A binder to this DUF7793 domain-containing protein faced a chemically mixed surface, where nonpolar side chains from helices, strands and loops lay beside charged ones. Covering nonpolar groups releases water favorably, whereas covering a charge is costly unless a polar partner takes the water's place. The problem was to strike that balance with side chains that also fitted the shape of the site.

Target sequence: MRRSHENKYAIYLITEELMHIIYKKDLSIDLKVAQVVVRDRMKLQNGREMPVLCDIRSVRKVNKQARDYLALEGSQWITALAFLIDPPVTDVISSIYVSTQAQSMPTQSFTDKSEALAFLKQHGQL

Starting minibinder, 72 residues: MKSLIEQLEELKEETIKLAEKYPEKAPKIFSIFQTKLMMMRVSLEDLDPEERREFLEAAEAIADELKRRFLQ

The predicted pose of the binder on its target:
Amino acid sequence: MRRSHENKYAIYLITEELMHIIYKKDLSIDLKVAQVVVRDRMKLQNGREMPVLCDIRSVRKVNKQARDYLALEGSQWITALAFLIDPPVTDVISSIYVSTQAQSMPTQSFTDKSEALAFLKQHGQL
Amino acid sequence: MKSLIEQLEELKEETIKLAEKYPEKAPKIFSIFQTKLMMMRVSLEDLDPEERREFLEAAEAIADELKRRFLQ
Repeated sequence: MRRSHENKYAIYLITEELMHIIYKKDLSIDLKVAQVVVRDRMKLQNGREMPVLCDIRSVRKVNKQARDYLALEGSQWITALAFLIDPPVTDVISSIYVSTQAQSMPTQSFTDKSEALAFLKQHGQL
Repeated sequence: MKSLIEQLEELKEETIKLAEKYPEKAPKIFSIFQTKLMMMRVSLEDLDPEERREFLEAAEAIADELKRRFLQ
């Protein structure tokens, strides 16, 4: 069963197997925004760990406080994390991160949604 | 106002400090580093091509150094 939720900053599409978060257009993410997005994500997860697909293609900036929060406190209940990003920035960093993610919470970026979903299915088993 | 490169160097220093203090948590510390780096990449579109190349080369070098030092 698929559910959806929307707040000022993001659209959430949740199934039993996956949490999709789609950030809204031209968003600059500061700490307040990050806290709201995470609060709603965790409420929808209702105590269940899940793989997360983060579509950040429309995001313009993520400031330091937001990055620190999202990467630590804001990553609770996430089994694996995939970012959807635009093509110009994926080539070098993505290949490096694939080789090391198998040892911790797997995190990788993709320009192709199907590859992101395959990654989450492989590494984010429920 | 810190440049994106200055922010990257700050991230490197923070990551090394944590990994030296808690070597047993190095895989998690590196995962956190990678996640933050991914979020910094959204700002690359604001850079000219030379600055973008500089950032990407520096980020790769930092990731290789951290893997070599802490994730053997």

Every verdict on binding came from a computed assessment of the interface, and the structures too were predicted, not measured. At the start, the binder's second helix made most of the contacts, with a few more from the first and third. Each step introduced one substitution into the best design so far.

## Step 1: T35I

When T35I was made, binding to the target was predicted to be better. Thr35, in the binder's second helix, had rested against the target's Ala71 and Phe83. Isoleucine kept Ala71 and exchanged Phe83 for Leu81, Met105 and Thr107, although binder Ser31 lost its hydrogen bond to the target's Met105 backbone. Both side chains are branched at the beta carbon, but isoleucine is larger and has no hydroxyl, which probably suited these mostly nonpolar surroundings. The substitution was carried forward.

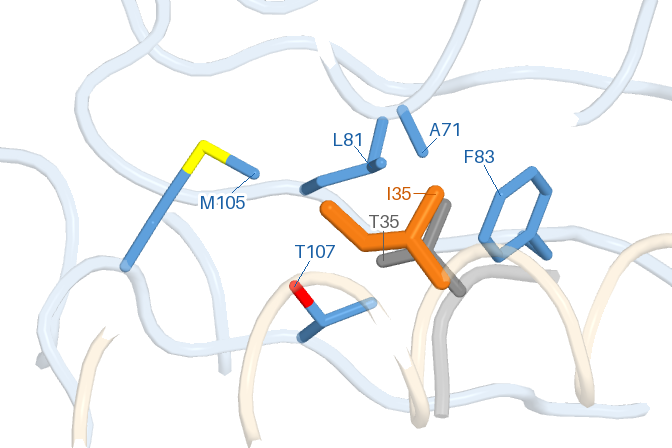
T35I, with the old side chain in gray, the new one in orange, and target residues Ala71, Leu81, Phe83, Met105 and Thr107 in blue. Throughout, dashed lines are the polar contacts of just the one model drawn; the discussion ignores those that don't recur across predictions.

## Step 2: M40V

M40V gave a worse predicted binder and was dropped. Both side chains at this second-helix position lay against the target's Arg67. Elsewhere, binder Ser43 and Asp46 gained polar contacts with target Arg60, while binder Arg41 lost its hydrogen bond to target Ser109. Valine, shorter and less favorable in a helix, may have covered the long arginine side chain less well than methionine.

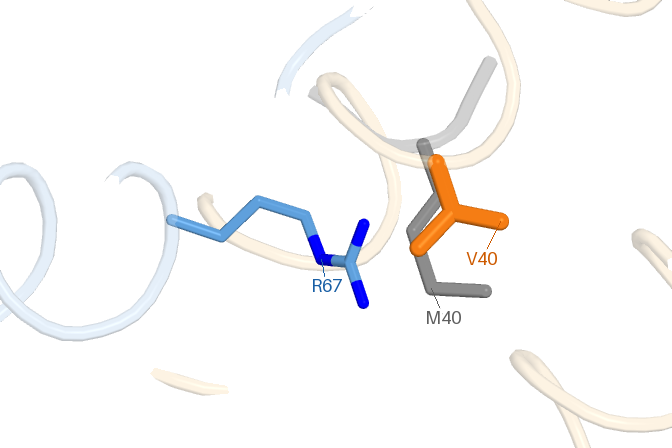
M40V beside target residue Arg67.

## Step 3: R41V

Given R41V, the variant was expected to roughly equal the best design so far in binding. Arg41, in the binder's second helix, had formed a hydrogen bond to target Ser109, whereas valine lay against target Val89 and Ile93. Binder Ser31 and Lys67 also gained hydrogen bonds to the target backbone. The gains and the loss apparently balanced, and arginine stayed.

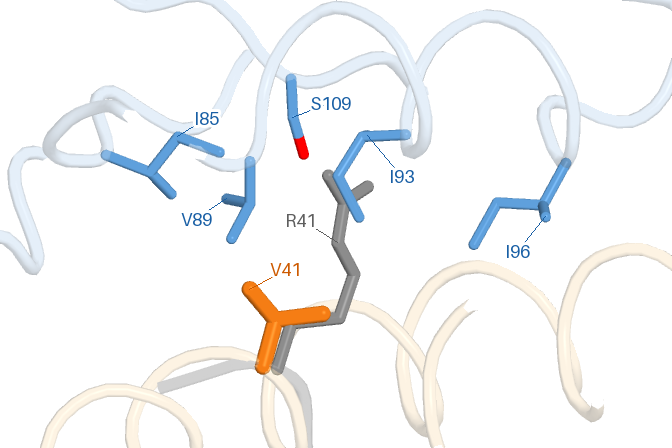
R41V among target residues Ile85, Val89, Ile93, Ile96 and Ser109.

## Step 4: M38W

Introduced into the best design so far, M38W produced a loss in predicted binding. Met38, in the binder's second helix, had touched the target's Phe83 and Ile96. Tryptophan kept Phe83 but left Ile96 for the target strand bearing Thr107, Gln108 and Ser109. The rigid indole ring probably fitted less comfortably than flexible methionine, despite its wider reach. Methionine was retained.

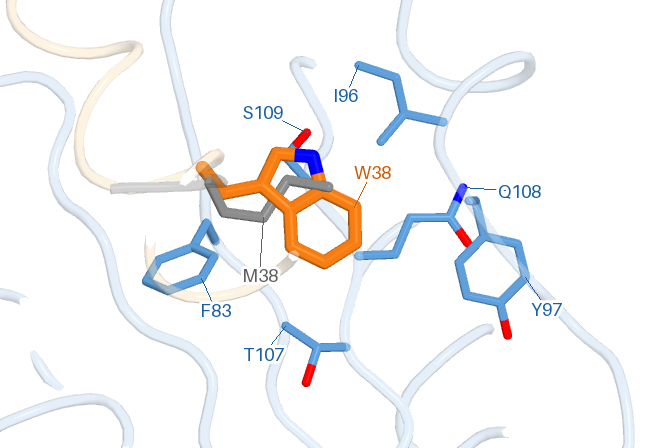
M38W with target residues Phe83, Ile96, Tyr97, Thr107, Gln108 and Ser109.

## Step 5: L44S

The L44S variant was modelled as a far worse binder than the best design so far and was discarded. Leu44, in the binder's second helix, had leaned on the target's loop residue Val89, but serine found no lasting partner. Among other shifts, binder Ile35 lost contact with target Thr107, and binder Lys36 with target Arg67. Serine offers little nonpolar surface and favors helices less than leucine, so it may have unsettled the main binding helix.

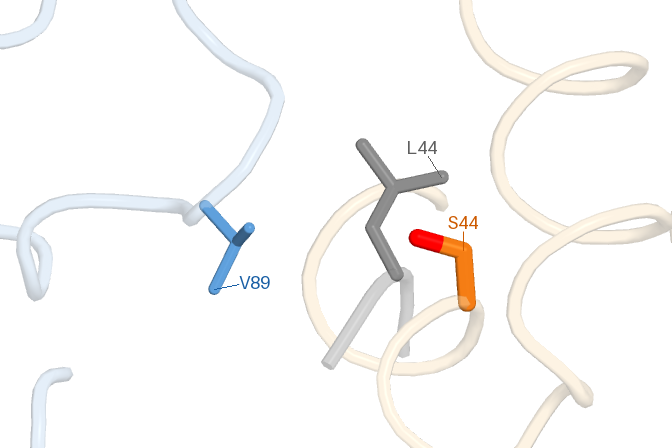
L44S next to target residue Val89.

## Step 6: M39D

Under M39D, predicted affinity for the target fell sharply. Met39, in the binder's second helix, had nestled among the target's Val62, Arg67, Leu70 and Phe83. The variant could not be placed reliably on the target, so its contacts were unknown. A likely cause was the cost of burying a short, charged side chain in a largely hydrophobic pocket, even with an arginine nearby. The substitution was rejected.

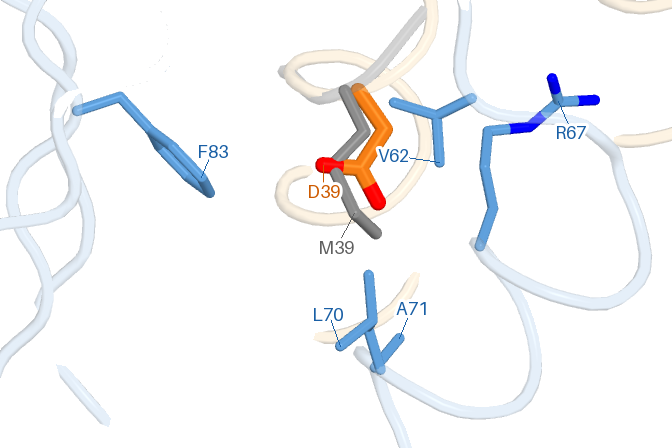
M39D laid onto the earlier design's pose, with target residues Val62, Arg67, Leu70, Ala71 and Phe83.

## Step 7: M39L

When M39L was made, the model indicated better binding. Leucine met the same target residues as methionine had, namely Val62, Arg67, Leu70 and Phe83, so the contacts alone did not explain the gain. Unlike aspartate, leucine preserved the nonpolar character of the position. With fewer rotatable bonds than methionine, it may also have given up less freedom on entering the pocket. The best design so far became T35I+M39L.

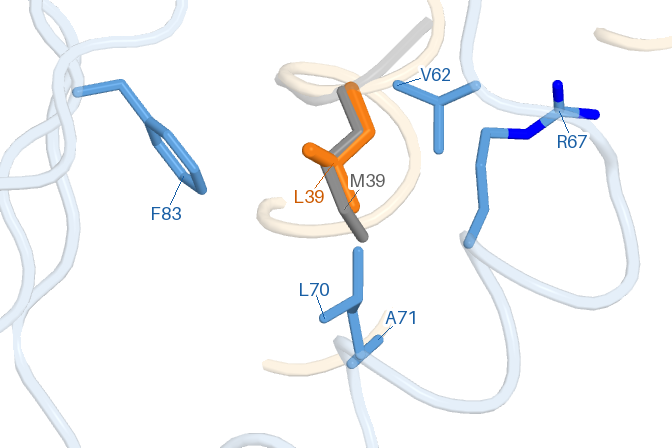
M39L among target residues Val62, Arg67, Leu70, Ala71 and Phe83.

## Step 8: A59L

A59L yielded a worse binder in the prediction and was set aside. Ala59, in the binder's third helix, had only grazed target Ile96. Leucine pressed on target Val92, and the binder shifted on the site. Binder Arg41 moved from target Ile93 to Ile56, while binder Val42 lost target Ile56 and Lys61. The added bulk seemed to have won a local contact at the expense of the second helix's seating.

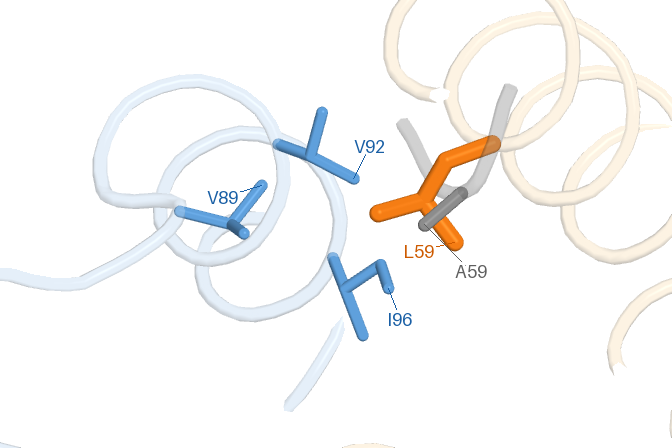
A59L near target residues Val89, Val92 and Ile96.

## Step 9: K36Q

Given K36Q, the variant was expected to fall far short of the best design so far in binding. Lys36, in the binder's second helix, had lain against the target's Asp68 and Ala71 and formed a salt bridge with the aspartate. Glutamine touched target Arg67 and Ala71 but, being neutral, could not replace the ion pair. That pairing was probably a major support of the interface, and lysine was kept.

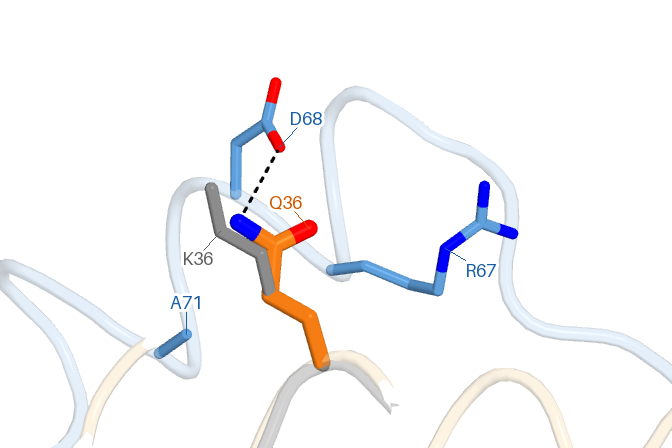
K36Q with target residues Arg67, Asp68 and Ala71.

## Step 10: R52E

Introduced into the best design so far, R52E produced essentially no net change in computed binding. Arg52, in the binder's third helix, had made no consistent contact. Glutamate settled against the target's Pro88, Val89 and Thr90, with hydrogen bonds to the backbone there and to the threonine side chain. However, binder Phe30, Ile35 and Leu39 lost target Val98, Met105 and Val62, respectively. Those losses may have cancelled the gains, and the substitution was not adopted.

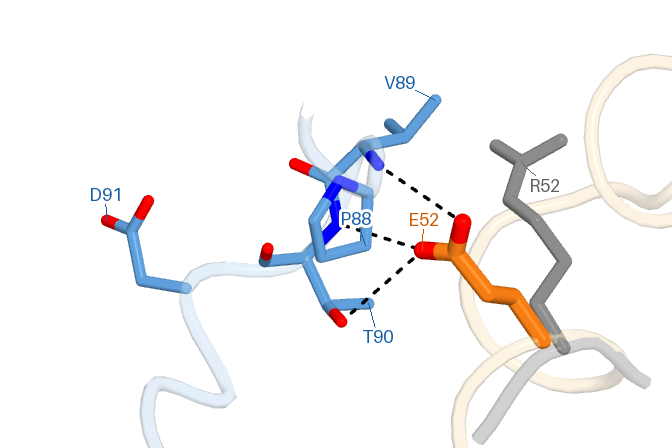
R52E beside target residues Pro88, Val89, Thr90 and Asp91.

## Step 11: P49N

The P49N variant was predicted to be about as good a binder as the best design so far. Pro49, early in the binder's third helix, had no regular partner, and asparagine merely brushed the target's Val89 and Thr90. Binder Arg52 and Arg53 picked up target Val89 and Val92, while binder Arg41 lost target Ile93. These exchanges apparently amounted to little, and proline remained.

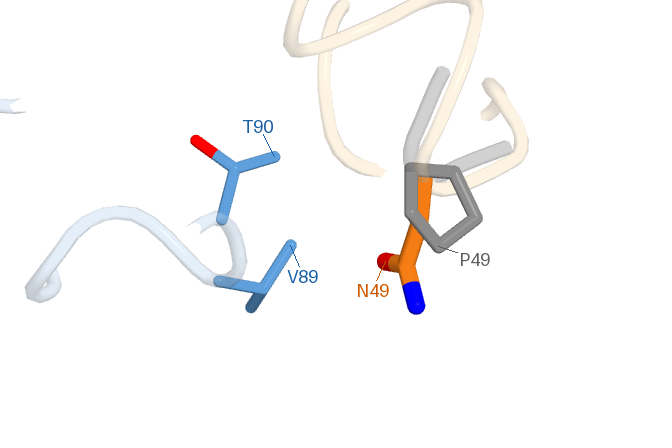
P49N near target residues Val89 and Thr90.

## Step 12: E60Q

Under E60Q, modelled affinity held roughly steady. Glu60, in the binder's third helix, had made only glancing contact with target Ser95, and glutamine skimmed the target from Ser95 to Val98. Binder Ile32 also gained contact with target Leu72. With no salt bridge to lose, replacing the carboxylate with a similarly sized amide presumably mattered little. The substitution was left out.

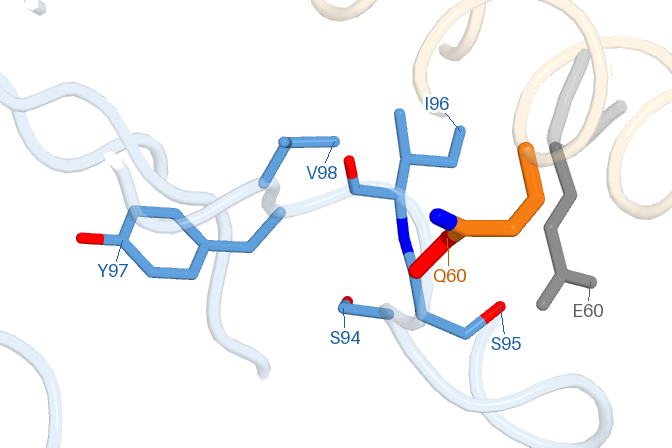
E60Q alongside target residues Ser94 through Val98.

## Step 13: V42E

When V42E was made, binding was predicted to be far poorer. Val42, in the binder's second helix, had fitted against Ile56, Val59 and Lys61 in a target loop. No dependable arrangement of the complex emerged for the variant. Although the nearby lysine offered an opposite charge, glutamate probably brought a carboxylate into a space suited to a compact hydrocarbon group. Valine was retained.

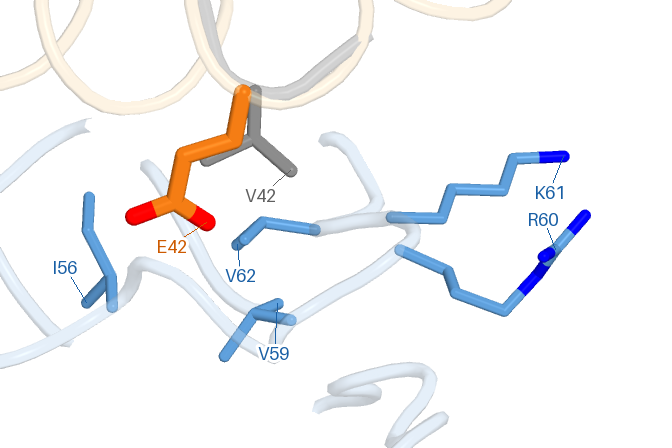
V42E laid onto the earlier design's pose, with target residues Ile56, Val59, Arg60, Lys61 and Val62.

## Step 14: P49K

P49K brought no appreciable change in predicted binding and was not kept. Neither proline nor lysine held a persistent contact with the target. Together with the asparagine result, this suggested that binder position 49 lay far enough from the interface to tolerate quite different side chains.

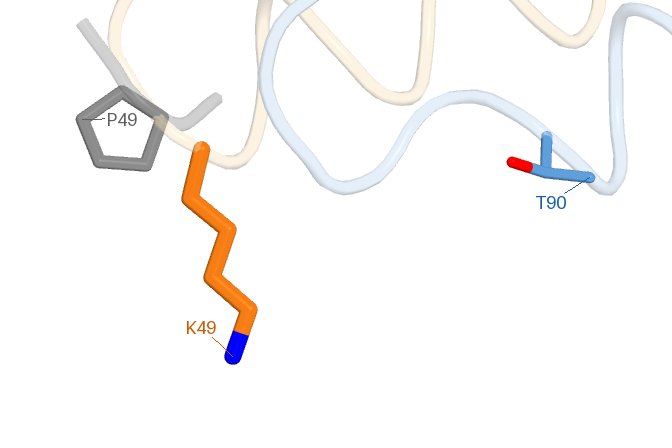
P49K shown with target residue Thr90.

## Step 15: Q7E

Given Q7E, the variant was expected to bind about as well as the best design so far. Gln7, in the binder's first helix, had formed a hydrogen bond with target Arg67, and glutamate turned this into a salt bridge. The added attraction may have been offset by the greater cost of drawing a charged group away from water. Glutamine stayed.

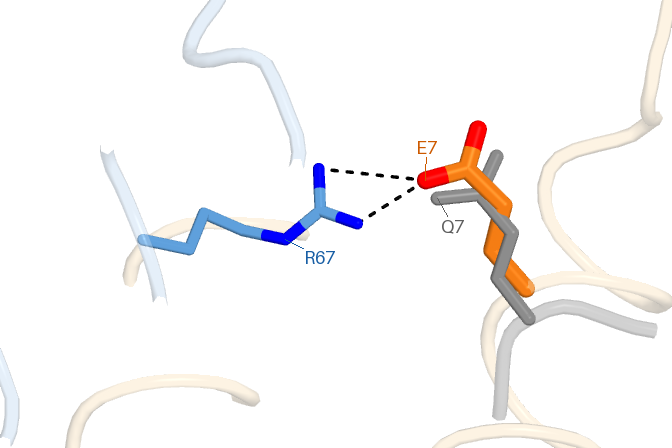
Q7E beside target residue Arg67.

## Step 16: R41F

Introduced into the best design so far, R41F produced a gain in predicted binding. In this background, binder Arg41 had lain against the target's Ile85 and Ile93 and formed a hydrogen bond to Ser109. Phenylalanine kept only Ile93, so the gain did not come from new partners. Its broad, uncharged ring may have covered the nonpolar patch without arginine's desolvation cost, whereas valine had perhaps been too small to give a net benefit. The substitution was carried forward.

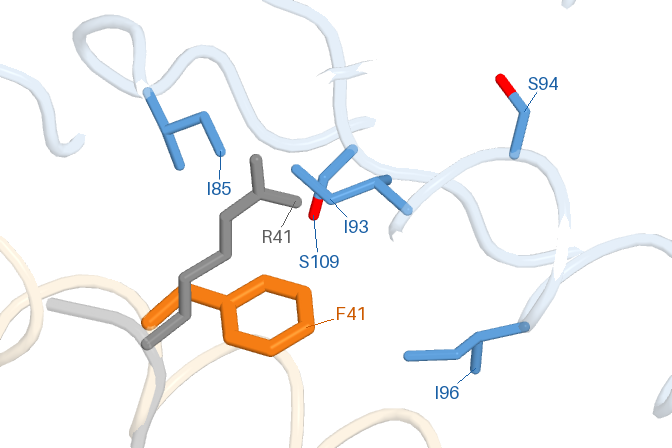
R41F among target residues Ile85, Ile93, Ser94, Ile96 and Ser109.

## Step 17: L44S

Now made in T35I+M39L+R41F, the L44S variant was a worse predicted binder than the best design so far. This time neither leucine nor serine consistently touched the target. Binder Phe41 even gained target Val92, and binder Val42 and Ser43 reached target Val62, so the contacts did not account for the loss. A penalty in both backgrounds suggested that leucine helped to support the binder's own structure, and it was kept.

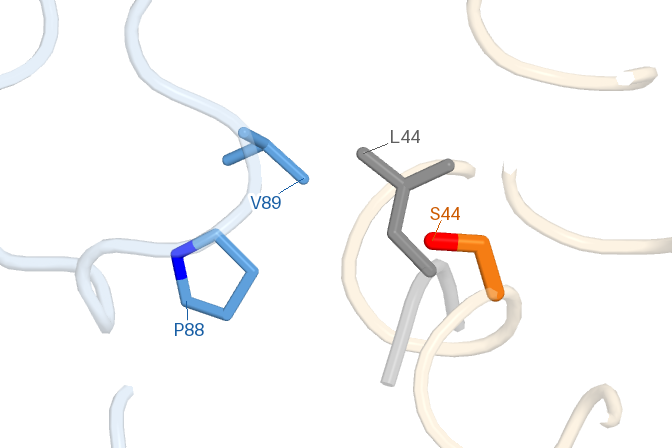
L44S near target residues Pro88 and Val89.

## Step 18: A63I

Under A63I, computed affinity stayed about level. Ala63, in the binder's third helix, had scarcely reached target Ile96, whereas isoleucine rested firmly on it. The extra nonpolar contact may have been too modest to matter, or offset by isoleucine's weaker preference for helices. The substitution was not adopted.

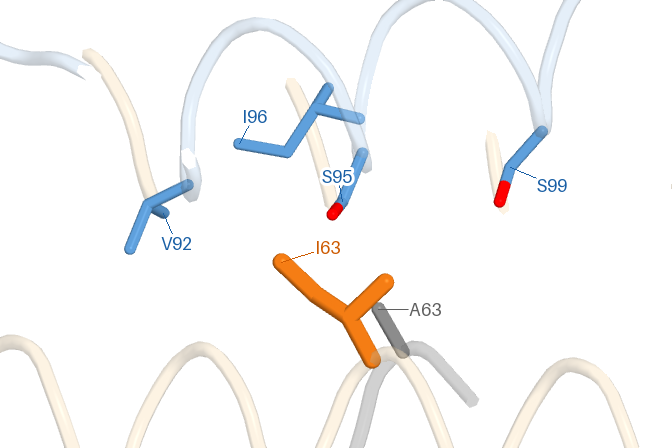
A63I beside target residues Val92, Ser95, Ile96 and Ser99.

## The resulting design and the needs of the site

The best design overall was T35I+M39L+R41F. It was predicted to bind far better than the starting design, and its interface was modelled with confidence.

Final sequence: MKSLIEQLEELKEETIKLAEKYPEKAPKIFSIFQIKLMLMFVSLEDLDPEERREFLEAAEAIADELKRRFLQ

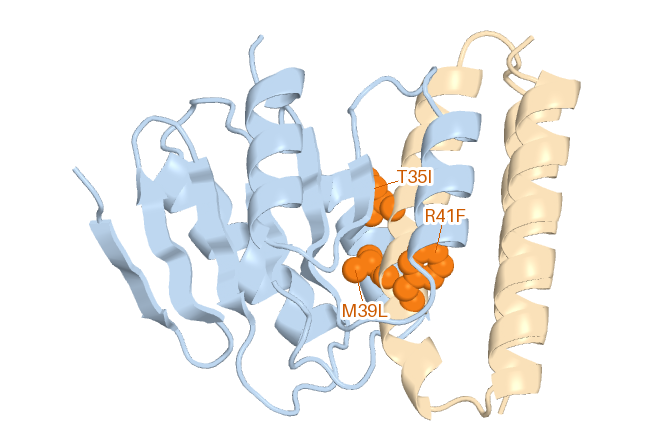
The whole final complex, with the target in pale blue, the binder in pale orange, and the side chains that differ from the start as orange spheres.

The predictions favored an interface carried by a largely hydrophobic face of the binder's second helix. They preferred isoleucine at position 35, against the target's Ala71, Leu81, Met105 and Thr107; leucine at 39, against its Arg67, Leu70 and Phe83; and phenylalanine at 41, against its Ile93. Flexible methionine suited binder position 38, beside target Phe83, and compact valine suited position 42, beside target Ile56 and Val59. Next to this face, the predictions strongly favored lysine at position 36, paired with target Asp68. They also favored keeping binder Met40 and Leu44, the latter even without a direct contact.

The changes to avoid, by the same predictions, were acidic side chains at binder positions 39 and 42, loss of the positive charge at 36, added bulk at 38 or 59, valine at 40 and serine at 44. The substitutions tried at positions 7, 49, 52, 60 and 63 made little difference, even when they added hydrogen bonds or a salt bridge. Every predicted gain came from a better-suited nonpolar side chain on the second helix.